User: The target is an antibiotic biosynthesis monooxygenase from an unclassified Bermanella, possibly a single domain of it: MIKVIIERNIAEGLELNYSDAIRTTLKAVLEAPGYISSQSLTDIHRPNHRLIVINWTSVQAWEKWQSSEERKNALANITPILEGGEKITVAEVR

The starting nanobody is: QVQLVESGGGLVQAGDSLRLSCAASGRTISDLAIAWFRQAPGKEREFVAAIIVKLGPIYYADSVRGRFTISKDNAKNTVNLRMNSLKSEDTAIYYCAAVDASRLRRAARPSSYEYWGQGTQVTVSS

Predicted starting complex, target first:
């Protein structure tokens, strides 16, 4: 089991757009092989700094999702409303 | 290589509706991301709404969400902005802007757009 941590900064005034896009993305990822669960977090001191922690069965399952057309399509809706890109950390549970 | 012409601005009362049109020439709008920005006197240009025309994603500034609707008309090669429940704070020059859909980043930033129209004035009296 691995954890994938995704960090994003939302453009000011587009927070509701992000909420909609995340809901749509979650619907797609729920069907991905090896997906276990996810948790959306908001940085208490920087509300537009958002984190997602995703549990996957393996690195290979995450990599298959990451390169999928489904993720590419979901990310295309999110990228235009971010400040900069996303930061992705793939971590092993010790 | 893309020309954009806005129309439909005018003077209206608070609570009224108004429809703006952005006519594109030189390219089909289906290749473009098209946005509306507005600029009130003494302020910076402010994002209003955007559409990635072919794929359909639509973005609204939170301040106009629920009141404004962006839509496309491929046959006329236009993008429209229907503005309902207008307020005095909506008074501004409204600009249409475009960029290749594949190159859209930071949709709310004016610097993300390559082509701009001349603007159309919207004035909302109380």
């Amino acid at each position: 089991m691995i954890k994938v941590i995704i960090e994003r900064n939302i453009a000011e005034g587009l927070e509701l757009n992000y909420s909609d896009a995340i809901r749509t993305t979650l619907k797609a990822v729920l069907e991905a092989p090896g997906y276990i669960s996810s948790q959306s977090l908001t940085d208490i001191h920087r509300p537009n700094h958002r984190l997602i922690v995703i549990n996957w069965t393996s690195v290979q399952a995450w990599e298959k999702w990451q390169s999928s057309e489904e993720r590419k399509n979901a990310l295309a809706n999110i990228t235009p409303i971010l400040e900069g890109g996303e930061k992705i950390t793939v971590a092993e549970v010790r | 290589q893309v020309q954009l012409v806005e129309s439909g601005g005018g003077l209206v009362q608070a609570g009224d509706s108004l429809r703006l049109s952005c006519a594109a020439s030189g390219r089909t709008i289906s290749d473009l991301a098209i946005a509306w920005f507005r600029q009130a006197p003494g302020k910076e240009r402010e994002f209003v709404a955007a559409i990635i025309v072919k794929l359909g994603p639509i973005y609204y500034a939170d301040s106009v969400r629920g009141r404004f609707t962006i839509s496309k008309d491929n046959a006329k090669n236009t993008v429209n902005l229907r503005m309902n429940s207008l307020k005095s704070e909506d008074t501004a020059i409204y600009y249409c802007a475009a960029v290749d859909a594949s190159r859209l980043r930071r949709a709310a930033r004016p610097s993300s757009y390559e082509y701009w129209g001349q603007g159309t004035q919207v004035t909302v009296s109380s």

Where do they meet?

Advisor: At two helical stretches of the target and their adjoining loops. With both chains numbered sequentially, the binder's framework residues F47, Y60, D62 and R65 meet the target between G13 and D20. In CDR2, P57 and Y59 face the target's N77, with Y59 also reaching P80 and I81. In CDR3, L104, R106 and A107 gather around the target's P80, while R109 forms a salt bridge with its E83. All structures and outcomes here come from computational prediction, with nothing measured in a lab.

User: How does the binder mutation Y59H fare?

Advisor: It is predicted to be severely damaging. Tyrosine lies against the target's N77, P80 and I81 and hydrogen-bonds to the N77 backbone. With histidine, the mutant cannot be placed reliably. The smaller, more polar ring probably covers this patch poorly.

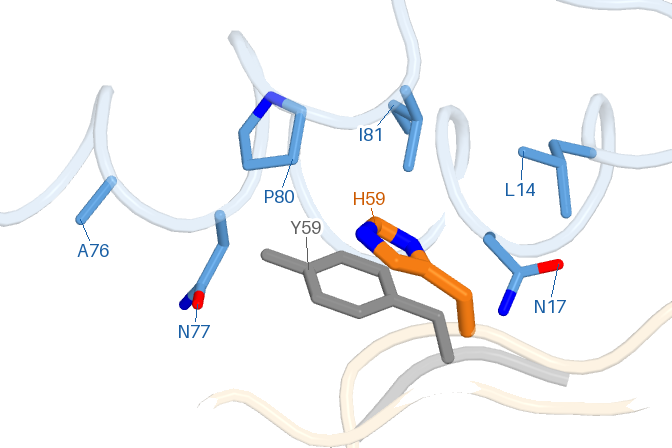
Y59H near the target's N77, P80 and I81, with the old side chain gray, the new one orange and target residues blue. In every panel, a dashed line is a polar contact in that particular model; some don't hold up in repeat predictions, and the text doesn't count them.

User: What about A107D in CDR3?

Advisor: It ranks far worse. Alanine rests on the target's P80, and the two share a backbone hydrogen bond. The mutant has no dependable binding arrangement, plausibly because a carboxylate is costly to bury against proline. The starting design remains the incumbent, meaning the best so far.

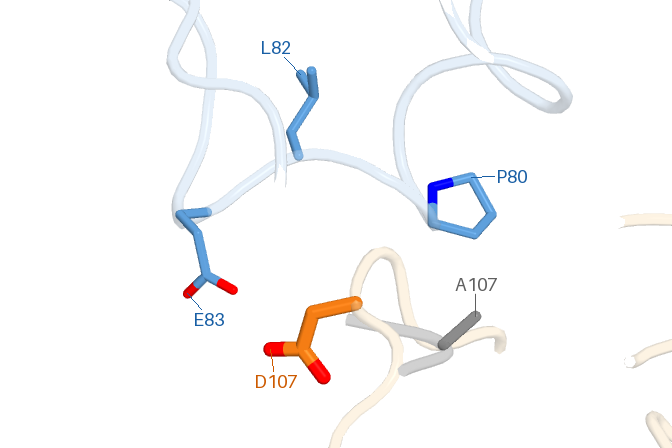
A107D overlaid on the earlier design's pose, with the target's P80, L82 and E83.

User: And P57I in CDR2?

Advisor: This mutant is predicted to bind better and becomes the incumbent. Proline contacts only the target's N77, whereas isoleucine also reaches A76. Its branched hydrocarbon side chain seems to cover more of the helix surface.

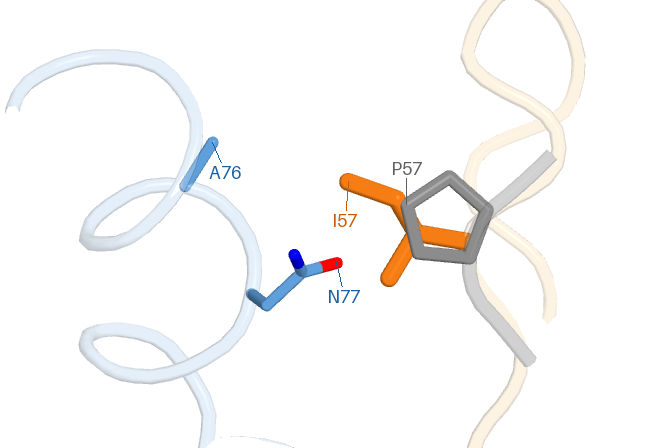
P57I beside the target's A76 and N77.

User: What does A108D do in CDR3?

Advisor: It is predicted to diminish binding. Both alanine and aspartate touch the target's L14, but the backbone hydrogen bond between the binder's R106 and the target's P80 disappears. A charge beside leucine is a likely mismatch and may shift the loop.

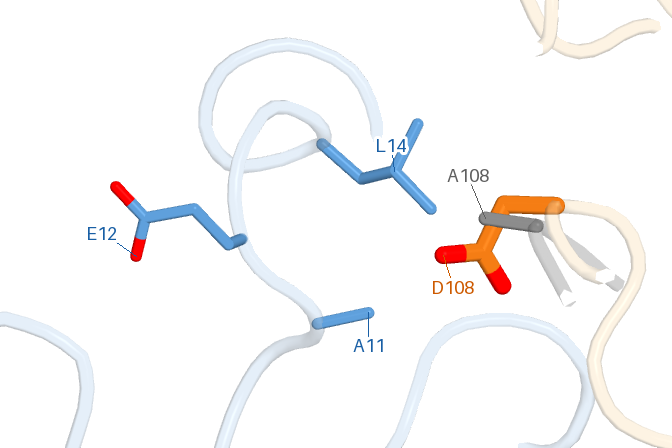
A108D with the target's A11, E12 and L14.

User: How about L104R?

Advisor: It comes out behind in the prediction. Leucine sits against the target's P80, while arginine only grazes A76 and P80. The binder's R106 gains contact with E83 but loses its backbone bond to P80. A long, charged side chain appears less suited to this nonpolar spot.

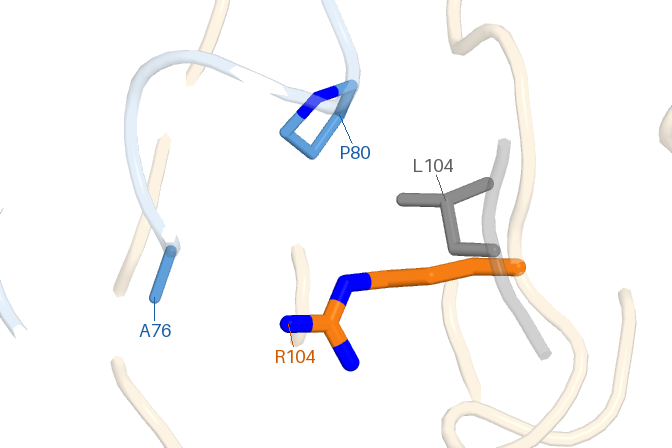
L104R near the target's A76 and P80.

User: What happens with Y59W?

Advisor: It is predicted to boost binding, so the incumbent now carries P57I+Y59W. With I57 present, tyrosine touches the target's N17, N77, P80 and I81 and hydrogen-bonds to the backbone of A76 and N77. Tryptophan keeps all of this except the A76 bond. Its broader ring probably fills the patch better, which also fits histidine's poor showing.

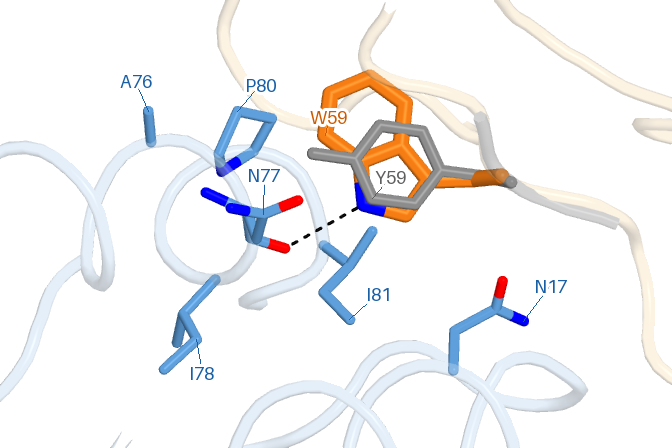
Y59W among the target's N17, A76, N77, P80 and I81.

User: And I57E?

Advisor: The mutant ranks much worse. Isoleucine's close contact with the target's A76 and N77 dwindles to a light brush. Glutamate presumably prefers water to a surface that offers no countercharge.

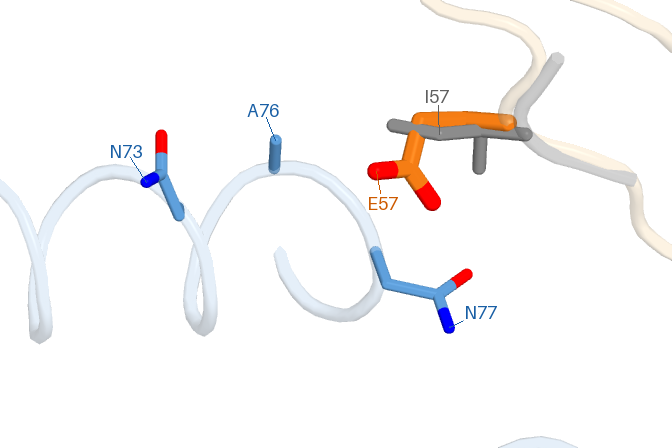
I57E with the target's N73, A76 and N77.

User: What comes of R109L in CDR3?

Advisor: It is predicted to be tolerated, ranking about level, so the incumbent stays. The salt bridge to the target's E83 goes, and leucine finds no lasting partner. The binder's L104 also loses contact with P80, and R106 its backbone bond there. These interactions appear dispensable in this setting.

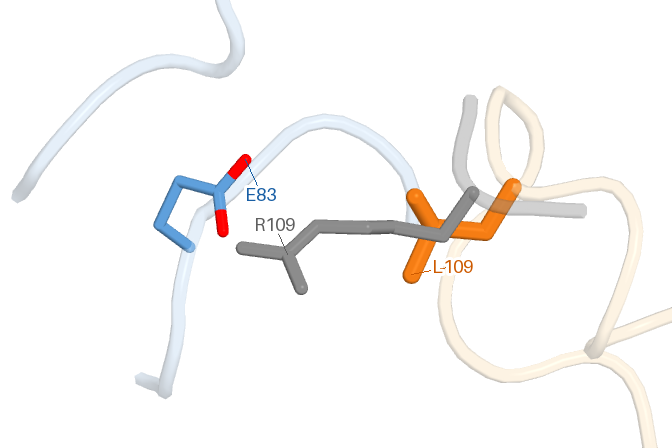
R109L and the target's E83.

User: How does I57Q compare?

Advisor: It is predicted to bind far worse. Glutamine keeps contact with the target's A76 but not N77, and the binder's L104 comes away from P80. Since glutamine is neutral, charge alone seems unlikely to explain the glutamate result. Length combined with a polar tip may be the shared problem.

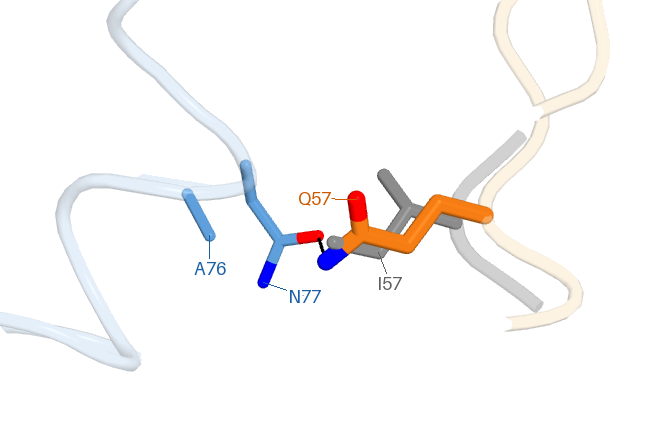
I57Q beside the target's A76 and N77.

User: What about R106T?

Advisor: It falls far behind in the prediction. Arginine's backbone bond to the target's P80 gives way to a hydrogen bond from threonine to the L82 backbone, and the binder's L104 loses P80. R109L sheds the same P80 contacts harmlessly, so they do not explain the drop. Arginine's reach or its charge near E83 may matter.

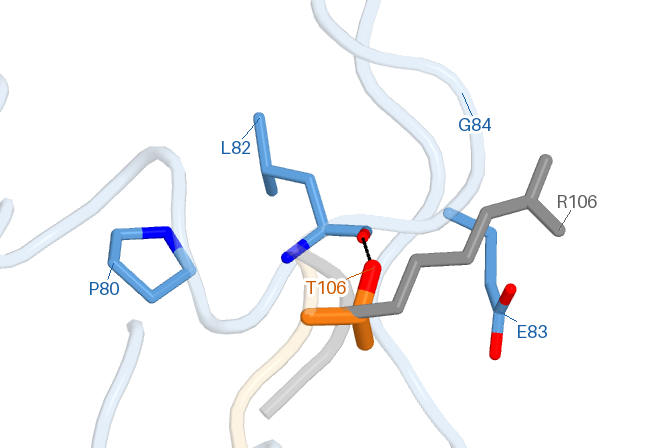
R106T with the target's P80, L82, E83 and G84.

User: And A107W?

Advisor: It is predicted to be highly damaging. Alanine fits against the target's P80, but with tryptophan no trustworthy pose emerges. The bulky ring probably cannot fit where the backbones approach closely enough to hydrogen-bond.

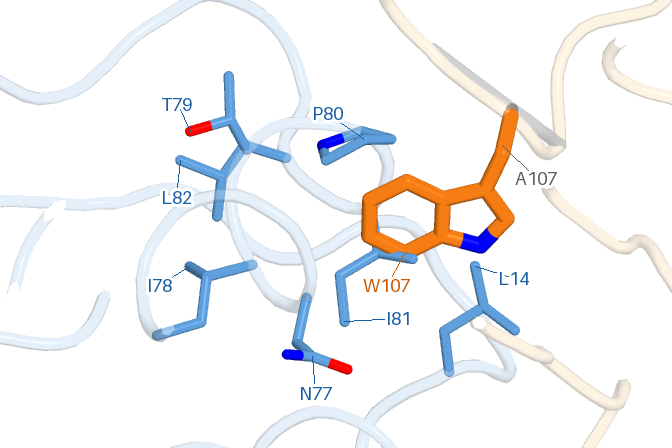
A107W overlaid on the earlier design's pose, with target residues including L14, P80 and I81.

User: What does A107D do with I57 and W59 in place?

Advisor: Again it ranks far worse. Alanine's contact and backbone bond with the target's P80 give way to an uncertain placement of the binder. The CDR2 mutations apparently cannot offset a charge here.

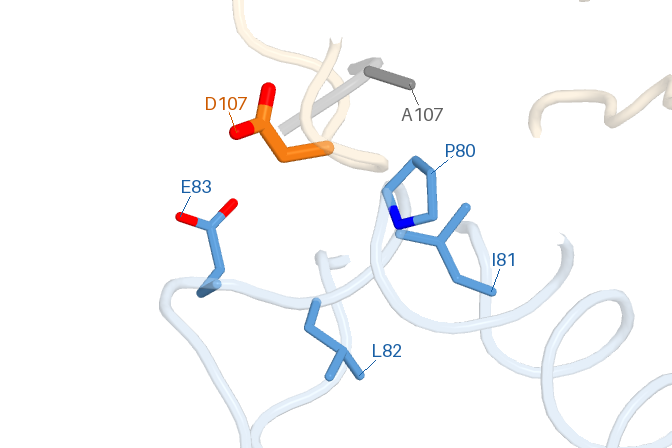
A107D overlaid on the earlier design's pose, with the target's P80, I81, L82 and E83.

User: How does A108E fare?

Advisor: It is predicted to diminish binding. In this incumbent, alanine only skims the target's L14, while glutamate presses against A11 and L14. The binder's R106 gains contact with E83 and a bond to the L82 backbone, but R109 loses its salt bridge. As with aspartate, negative charge may suit this partly nonpolar, partly acidic site poorly, despite the added contact.

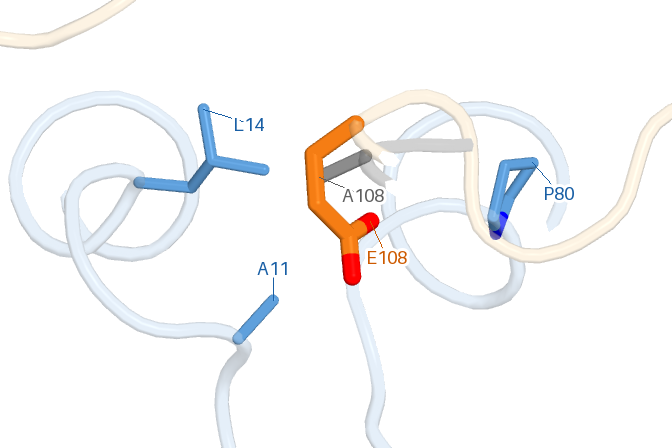
A108E near the target's A11, L14 and P80.

User: And I57N?

Advisor: The prediction is essentially unchanged, and isoleucine stays. Asparagine trades the packing against the target's A76 and N77 for a hydrogen bond to N77. Being shorter than glutamine or glutamate, it may hold its polar group at just the distance needed to compensate.

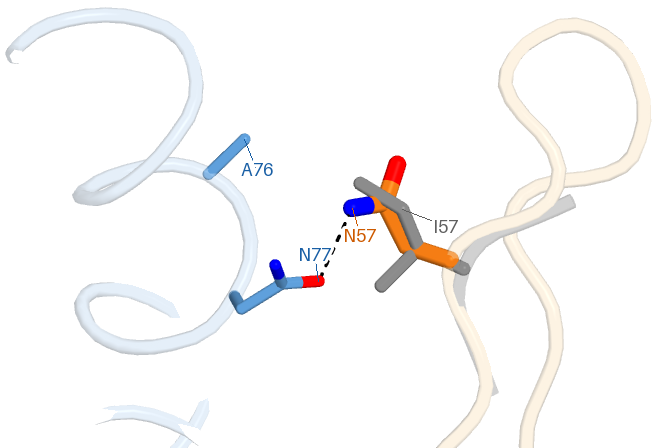
I57N beside the target's A76 and N77.

User: What happens with A107V?

Advisor: It is predicted to be advantageous, making P57I+Y59W+A107V the incumbent. Valine keeps alanine's contact and backbone bond with the target's P80. The binder's R106 gains contact with E83 and gives up its own bond to P80, which L104 also leaves. The contacts alone do not explain the gain, but valine plausibly fills a small nonpolar space that tryptophan would overflow.

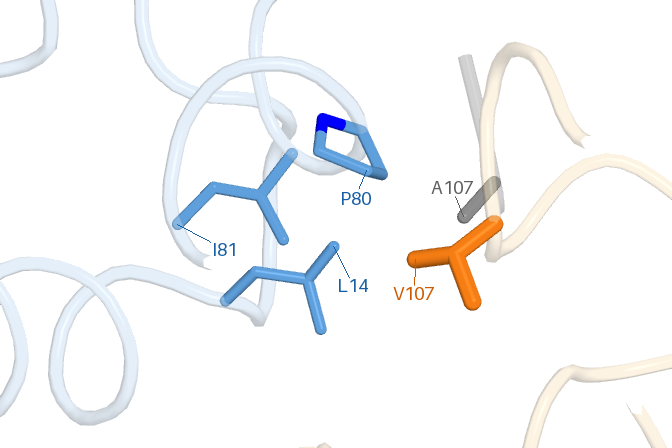
A107V with the target's L14, P80 and I81.

User: What about R105M in CDR3?

Advisor: It ranks about the same and is not carried forward. Arginine and methionine both merely brush the target's P80, so the charge here seems to contribute little.

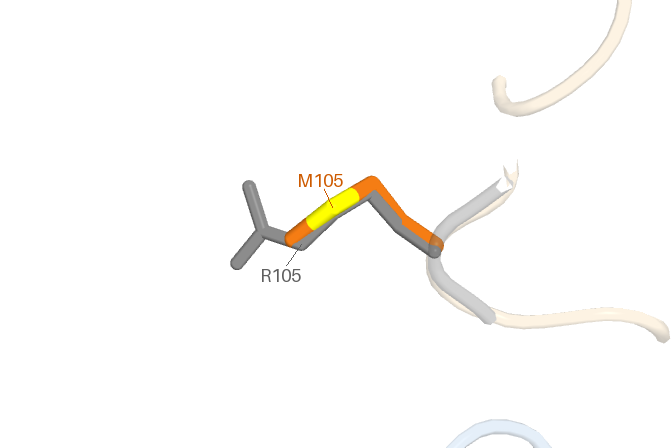
R105M, with no target residue close enough to be drawn.

User: And R105T?

Advisor: This too is predicted to be tolerated, with no clear gain, so arginine stays. Threonine makes the same faint contact with the target's P80, suggesting that side-chain length also matters little here.

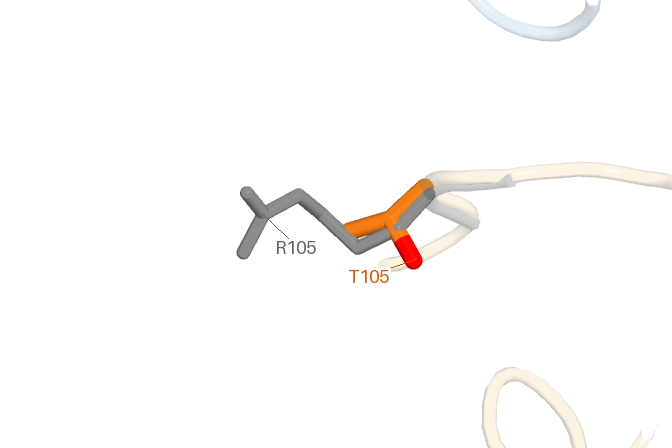
R105T, with no target residue near enough to appear.

User: How does V107T do?

Advisor: It comes out behind in the prediction. Threonine keeps valine's contact and backbone bond with the target's P80 and adds a hydrogen bond to that backbone, while the binder's R106 loses contact with E83. The two side chains have similar shapes, so the new bond probably fails to repay the cost of burying a hydroxyl.

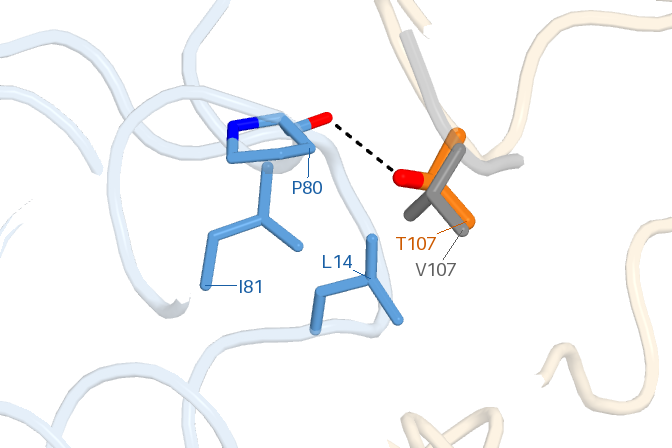
V107T with the target's L14, P80 and I81.

User: Which design is best overall?

Advisor: P57I+Y59W+A107V ranks far better than the start and has a confidently predicted interface. Its sequence is: QVQLVESGGGLVQAGDSLRLSCAASGRTISDLAIAWFRQAPGKEREFVAAIIVKLGIIWYADSVRGRFTISKDNAKNTVNLRMNSLKSEDTAIYYCAAVDASRLRRVARPSSYEYWGQGTQVTVSS

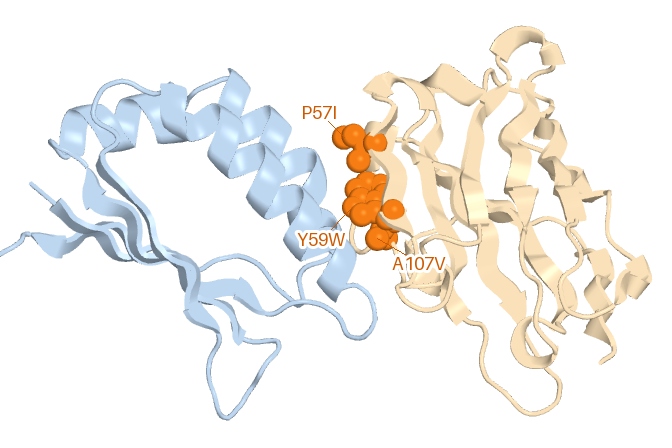
The final complex, with the target pale blue, the binder pale orange and the side chains that differ from the start as orange spheres.

User: What does this target want from a binder?

Advisor: The predictions favor well-fitted, largely nonpolar side chains around the target's A76, N77, P80 and I81. Binder position 59 does best with a large aromatic, tryptophan over tyrosine. Position 57 suits isoleucine, or asparagine with its hydrogen bond to N77. Position 107 suits a small hydrophobic residue, with valine ahead of alanine, held against P80 by a backbone bond. Arginine is favored at 106, where it forms a salt bridge with the target's E83 in the final design.

The binder's framework carries the rest of the modelled interface, though no mutation probes it. F47 rests on the target's L14, Y60 bonds to N17, D62 bonds to the backbone of G13, E15 and L16 despite E15's like charge, and R65 pairs with D20.

Binder positions 105 and 109 tolerate the replacements tried. The predictions argue against histidine at 59, glutamate or glutamine at 57, arginine at 104, threonine at 106, acidic residues at 108, and charge, a hydroxyl or great bulk at 107.